Substitutions in a minibinder against a YdhG-like protein

The target is a YdhG-like domain-containing protein from Actinomycetes, and the sequence used here may represent a single domain of it. Its binding site combines a patch of strands with the surrounding loops.

Target sequence: MNSSAYEKDPRVDAYIDALPSWQQVLCRRLRDLAHAADPELTETIKRTVQPYFVLEGNVCALLAARDHVNLFVYDGAIVDDPHGLVTAGHQNSTARTIGFREGDAIDEPALLEFLRQVIANNRAGGWRAIKGLR

Starting binder sequence: MKEIIKKIKKIMRLIDLRLHYLVRKGGPDEDIKAFMRFLIDLYKFLSEIVGDDDKAYTDQFEDEL

Here is the predicted structure of the unmutated complex.
Amino acid sequence: MNSSAYEKDPRVDAYIDALPSWQQVLCRRLRDLAHAADPELTETIKRTVQPYFVLEGNVCALLAARDHVNLFVYDGAIVDDPHGLVTAGHQNSTARTIGFREGDAIDEPALLEFLRQVIANNRAGGWRAIKGLR
Amino acid sequence: MKEIIKKIKKIMRLIDLRLHYLVRKGGPDEDIKAFMRFLIDLYKFLSEIVGDDDKAYTDQFEDEL
């Protein structure tokens, strides 16, 4: 797919390749969707081994746990969530989590919209510039 | 001060590797929480020294469980 033609970090490949099959499928799709949100988005490793997706600051990160995959979204608190994507982190001051369990579908249009707003906020100077915090 | 920062970062890496392993395997919860707390404490100390703070770093641990 043309939306998945991006430069892959082999360390992100290694993280995903080590997961159970259902998590591999899910993480690969989430990776593709993050890059589809904006062609300037890049990927790297932070927190030792964890995939991070970055555009003028952190956008989101993947974490695979035993029975779920979390997409941790930086500054998700200031993004409207009319489709109810956020599953955890509501008590966090800035970040939000979109969690997936085996068999969950990704609401792909809603997720793209959500991530595009996070990216737009990053380009606008980040949560500090938008919220006036600090 | 740079040598202390390097040592702190190296210790954090080792703990974080163990934490990622425990999270992937699903426990024990007490060990996961202990490693998370230790990483948070080291991160806060490091942030005081270098003056840079990723507020979402600590938030992520609450959401990993």

The binder has 65 residues in three helices. Its first helix lies along target residues R47 to Q50 and reaches A64 to R66, while its third crosses the target's L63, F72 and Y74 toward N92 and T97. All structures and changes in binding here come from computation, not measurement. Each design is made from, and compared with, the running best, which at first is the starting binder.

The first design combines H20V and Q60E. In the first helix, H20 hydrogen-bonds to the backbone of target R47 and rests against V49 and Q50. In the third, Q60 hydrogen-bonds to target R47, Q50 and Y52 and touches F72. The design comes out far behind in the prediction, with no reliable placement on the target. Valine has no hydrogen-bonding side chain and glutamate lacks glutamine's donor group, so either could be responsible.

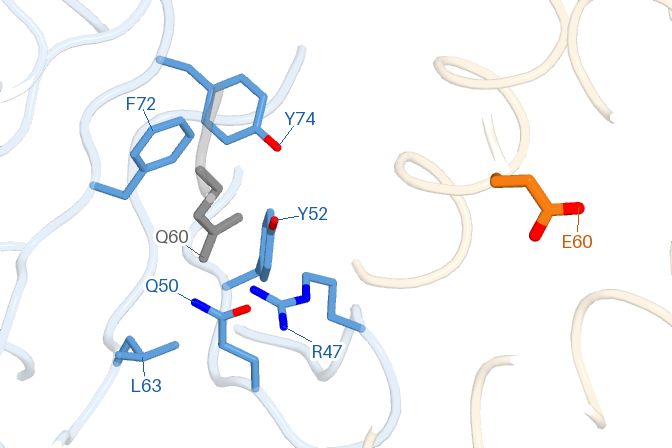
Q60E near target R47, Q50, Y52 and F72, with the old side chain gray, the new one orange and target residues blue. Throughout, dashed lines are the polar contacts of just the one model drawn; only those that persist from model to model count as bonds in the text.

H20V is next paired with D54Q, which replaces a loop aspartate that lies against target Y74 and hydrogen-bonds to it. The pair is predicted to weaken binding greatly, and again no dependable complex emerges. Suspicion falls on the shared valine, although it is never tested alone.

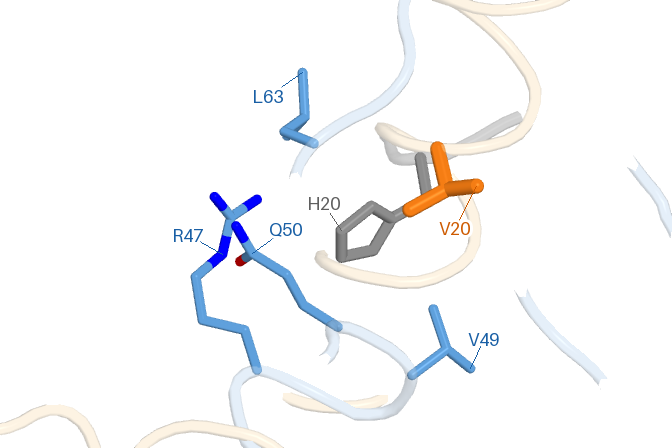
H20V beside target R47, V49, Q50 and L63.

R13M and E64D alter an arginine that leans on target T48 and a glutamate that forms a salt bridge with target R47 and touches L63. The result is far inferior by the score. Its position on the target is uncertain, so contacts cannot explain the loss.

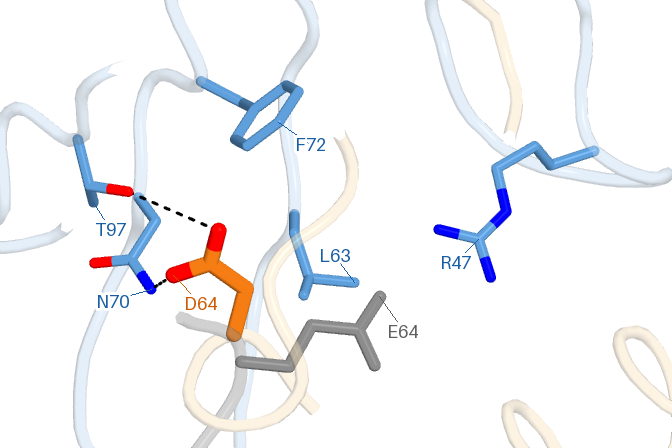
E64D with target R47, L63 and N70.

D16P and P28L come next. In the first helix, D16 pairs with the charge of target R47 and hydrogen-bonds to T48, whereas the binder's loop residue P28 has no lasting contact. The modelled interface deteriorates severely, leaving no trustworthy arrangement. Proline removes the acid and tends to disrupt helices, making D16P the likelier cause.

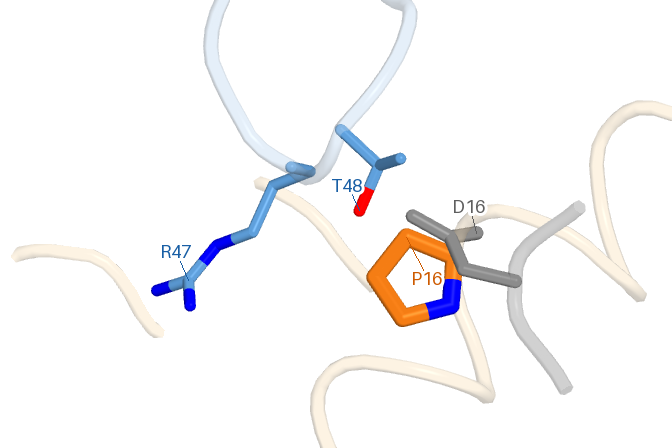
D16P next to target R47 and T48.

L17I and L65I exchange leucines for their isomer. L17 sits against target T48, and the binder's terminal L65 has no regular partner. Predicted binding is essentially unchanged, and the starting binder is retained. I17 still meets target T48 and I65 only grazes H68, suggesting that the altered branching matters little here.

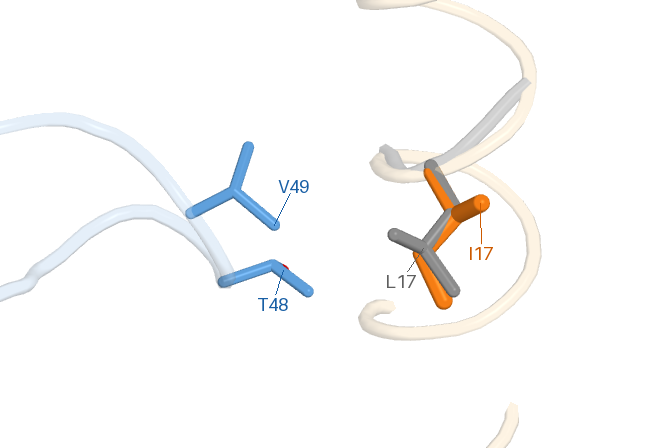
L17I beside target T48 and V49.

D16E and E64T change acids that each form a salt bridge with target R47. D16 also contacts target T48, and E64 touches L63. This design comes out ahead in the prediction and becomes the running best. E16 still lies against R47 and hydrogen-bonds to T48, and T64 keeps the L63 contact. The original salt bridges disappear, but binder D54 now pairs with R47. The target arginine thus seems able to change partners, though neither substitution can be credited separately.

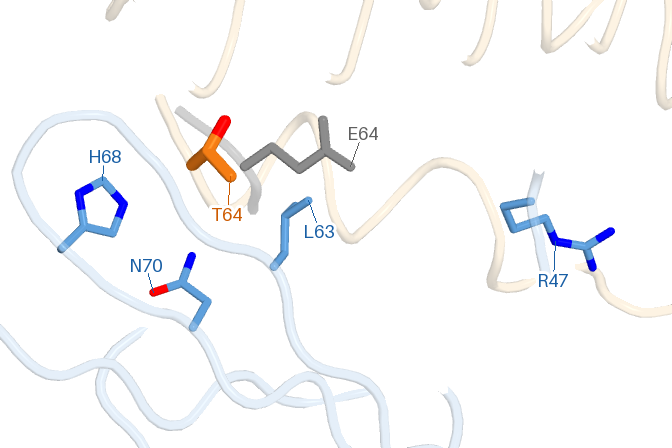
E64T among target R47, L63, H68 and N70.

On this new background, G26N changes a loop glycine that skims target R66, and D59M changes a third-helix aspartate lying against target F72 and N92. Together they are predicted to diminish binding sharply. N26 settles against R66, but M59 leaves F72 and scarcely reaches N92, and binder Q60 loses its hydrogen bond to target Y52. Methionine may suit this partly polar edge poorly, or the binder's loop may need glycine's flexibility.

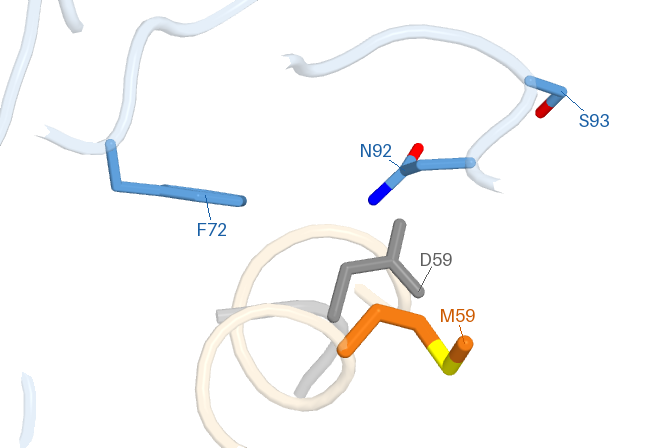
D59M near target F72, N92 and S93.

H20Y is tried with D63N. In the running best, H20 rests on target V49 and Q50, while D63 touches target A88 and hydrogen-bonds to N92 and T97. The modelled interface improves, and both substitutions are carried forward. Y20 spans target V49 and L63, and N63 stays against A88 while its backbone hydrogen-bonds to N70. The backbones of binder A56 and Y57 also bond to target R47. The larger ring plausibly covers the hydrophobic patch better, although the neutral amide at position 63 may contribute too.

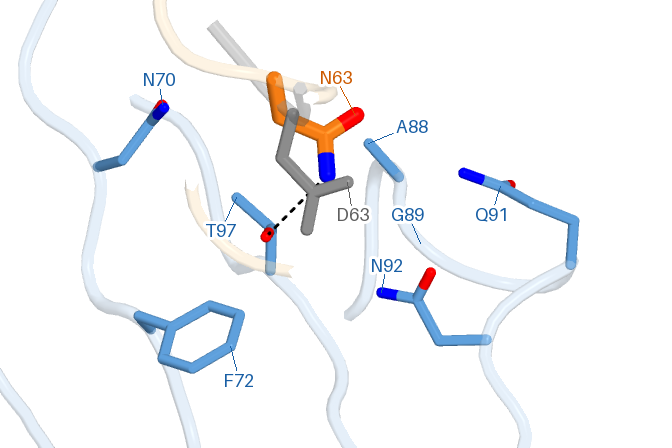
D63N with target N70, A88, N92 and T97.

E48D shortens a second-helix residue with no persistent target contact. Alongside it, T64E restores the original glutamate in place of a threonine that touches target L63 and bonds through its backbone to H68. The pair is predicted to strengthen binding and gives the new running best. E64 now hydrogen-bonds to target H68 and N70 instead of returning to R47. Binder L17 gains contact with target V49, and Y20 bonds to the backbone of R47. Since designs both removing and restoring E64 have advanced, its value probably depends on the surrounding sequence, though each step includes another substitution.

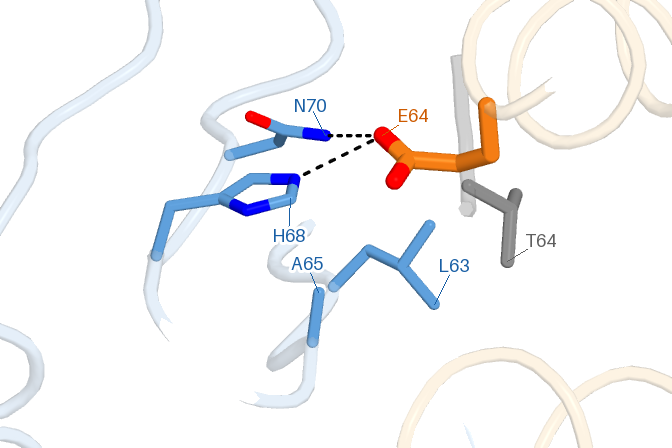
T64E beside target L63, A65, H68 and N70.

D54T and Q60Y follow. D54 holds target R47 by a salt bridge and Y74 by a hydrogen bond, while Q60 bonds to target Q50 and lies over L63 and F72. By the score, this design is much inferior. The binder shifts, T54 disengages, and Y60 lies against target F72, Y74, T94 and A95. Tyrosine may be too bulky for the space glutamine occupies, and losing the acid could compound the problem.

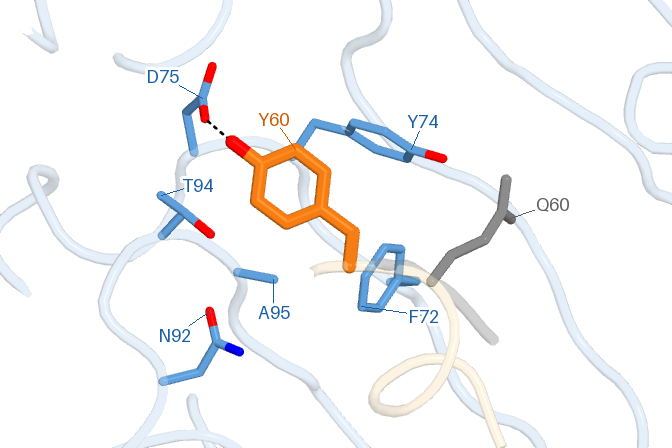
Q60Y with target F72, Y74, T94 and A95.

K25E reverses the charge of a lysine that brushes target R66, and N63S shortens an asparagine that now hydrogen-bonds to target Q91, N92 and T97. The combination falls far behind in the prediction. S63 keeps only the N92 bond, and E25 remains marginal despite having the opposite charge to R66. Binder Y20 also loses its hydrogen bonds. Serine may be too short to engage the whole target loop, but the charge reversal could matter as much.

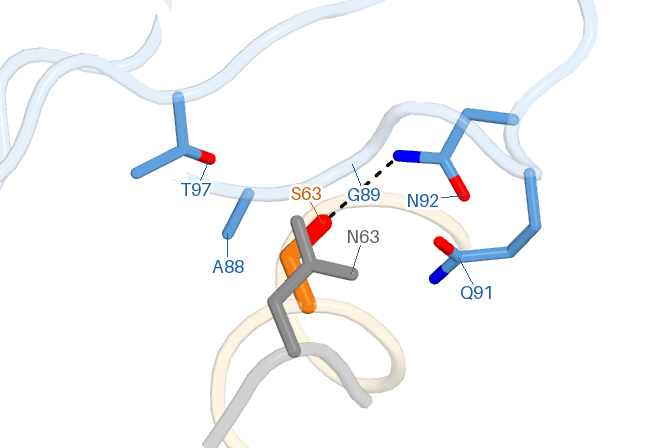
N63S near target Q91, N92 and T97.

N63S is then combined with R24W. Near the end of the first helix, R24 lies on target A64 and A65 and hydrogen-bonds to Q23 and the A65 backbone. The prediction is about level, so the running best stands. W24 spreads over target P20, Q23, A64, A65 and R66 and takes over binder V23's backbone bond to R66, while S63 makes only faint contacts. Either the broad indole ring offsets a cost of serine, or serine costs little and K25E drives the previous loss.

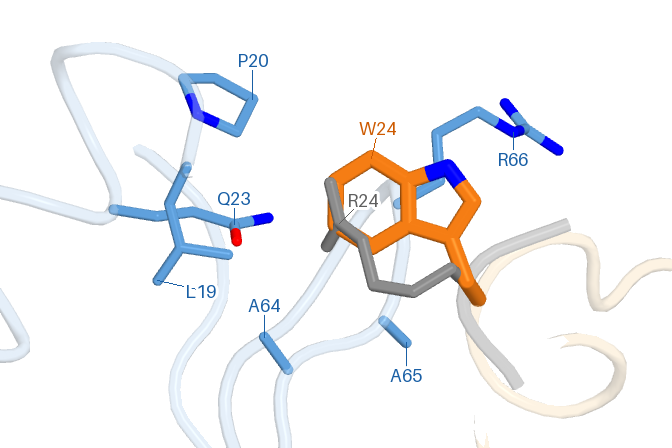
R24W among target P20, Q23, A64, A65 and R66.

L14K changes a first-helix leucine with no stable target partner, and Y43H changes a second-helix tyrosine that hydrogen-bonds to target R47. Computed binding hardly moves, and neither is adopted. H43 only just reaches R47, but binder E16 gains a salt bridge to it, which may compensate.

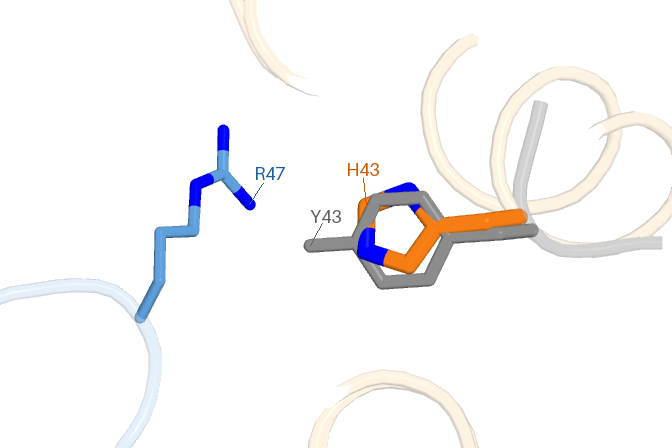
Y43H beside target R47.

R24M and D52S remove the arginine that bonds to target Q23 and A65, along with a loop aspartate that forms a salt bridge with target R47. The modelled interface deteriorates greatly. The binder changes position, with M24 against target A18 and S52 making no sustained contact. Methionine cannot reproduce arginine's side-chain hydrogen bonds and serine carries no charge, so an anchor may be lost at either place.

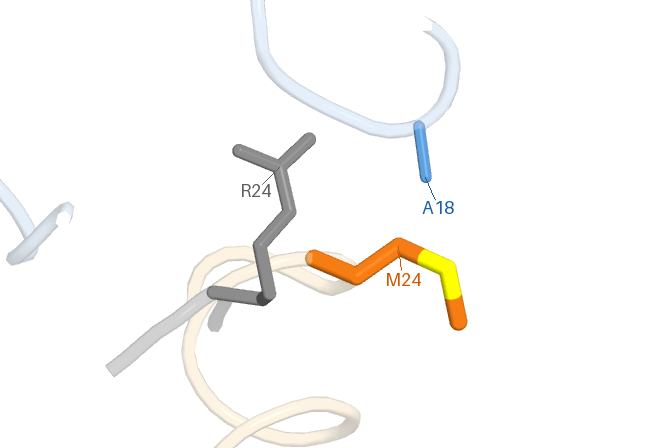
R24M next to target A18.

R24K keeps the positive charge facing target Q23, A64 and A65, while N63E puts an acid in place of the amide bonded to target Q91, N92 and T97. These substitutions are predicted to weaken binding by a wide margin. K24 makes only glancing contacts, and E63 bonds to target T97 and the G89 backbone. Lysine lacks arginine's flat guanidinium group and glutamate is longer than asparagine, so either may fit less well.

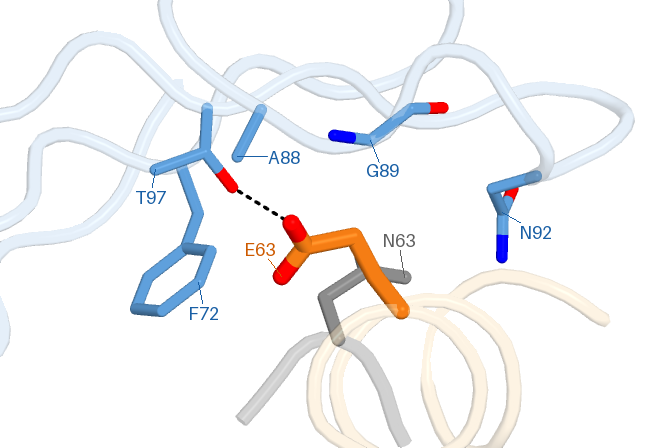
N63E with target A88, G89, N92 and T97.

K25E returns with N63Q, again changing the lysine near target R66 and this time lengthening the amide held by target Q91, N92 and T97. The design comes out a long way behind in the prediction. Q63 retains only the T97 bond, and binder Y20 loses its bonds to target R47 and Q50. Asparagine's length may be important, but K25E is an equally plausible cause.

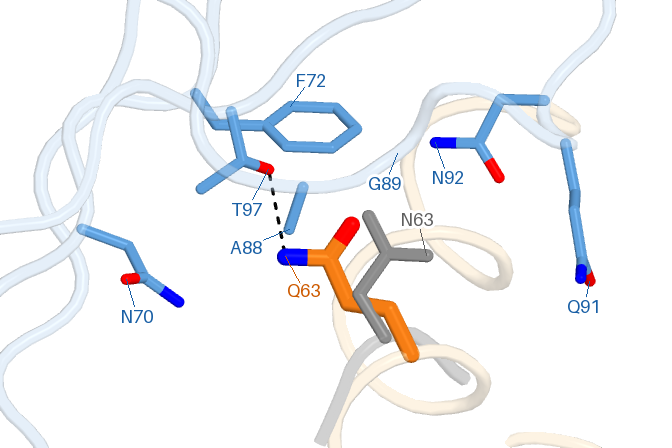
N63Q near target Q91, N92 and T97.

Y57R and D59Q both lie in the third helix, where Y57 rests against target R47 and D59 against F72 and N92. They are predicted to diminish binding greatly. Q59 adds hydrogen bonds to target S93, T94 and A95, but R57 brings a positive charge close to R47, and binder Y20 loses its bond to the R47 backbone. Repulsion is a likely contributor, and new hydrogen bonds evidently do not guarantee a better prediction.

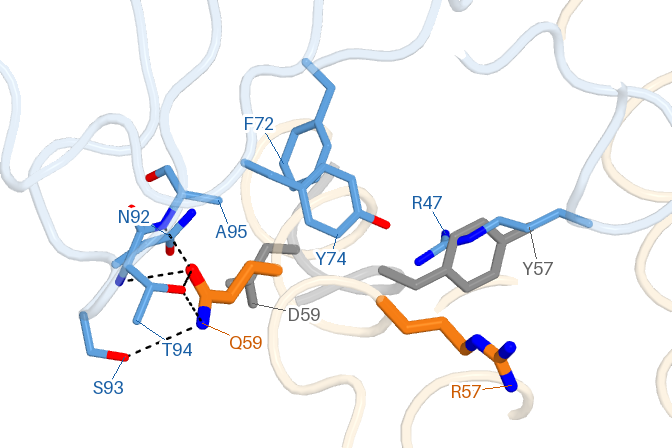
Y57R and D59Q with target R47, F72 and N92 to A95.

R24K is paired with Q60L, replacing the arginine bonded to target Q23 and A65 and the glutamine that bonds to target Q50 over L63 and F72. The result is far inferior by the score. K24 turns to the backbone of target A18, L60 touches R47 and F72 without the Q50 bond, and binder D52 loses its salt bridge. Position 60 may need an amide, although the lysine could also account for the loss.

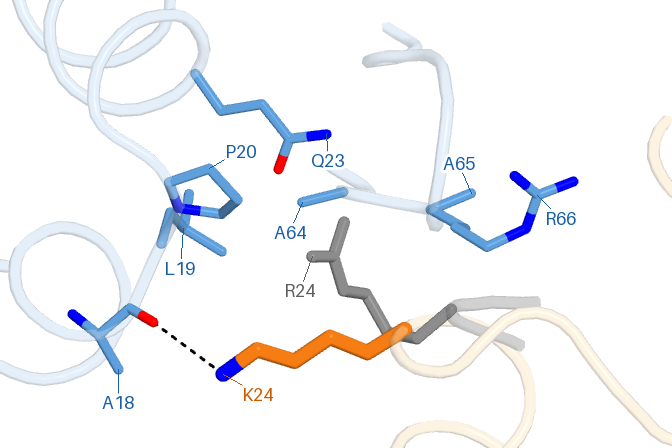
R24K among target A18, Q23, A64 and A65.

The best design overall is the one produced by E48D and T64E. It differs from the starting binder by D16E, H20Y, E48D and D63N, with position 64 back at glutamate, and it comes out far ahead of the start in the prediction, with a confidently modelled interface.

Final binder sequence: MKEIIKKIKKIMRLIELRLYYLVRKGGPDEDIKAFMRFLIDLYKFLSDIVGDDDKAYTDQFENEL

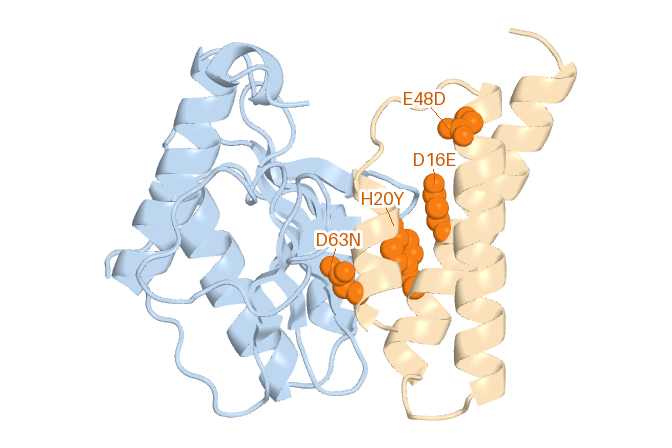
The whole final complex, with the target pale blue, the binder pale orange and side chains that differ from the start as orange spheres.

The predictions favor a binder that surrounds target R47 with acidic and aromatic side chains: D52 and D54 form salt bridges, Y43 supplies a hydrogen bond, and E16 and Y57 lie against it. In the first helix, they favor a tyrosine at position 20 that covers target V49 and L63 while bonding to Q50 and the R47 backbone. That backbone bond, together with binder L17's contact on V49, repeatedly vanishes in designs that fall far behind. Position 24 appears to suit a large side chain with a flat group, arginine or possibly tryptophan, over target A64 and A65.

In the third helix, the predictions favor polar residues of particular reach: D59 against target F72 and N92, Q60 bonded to Q50, N63 bonded to Q91, N92 and T97, and E64 bonded to H68 and N70. They argue against proline within the first helix, valine at position 20, lysine or methionine at 24, glutamate at 25, replacing Q60, removing the acids at 52 and 54, and placing a positive charge beside target R47. Because every design changes two residues together, these preferences for individual positions remain inferences.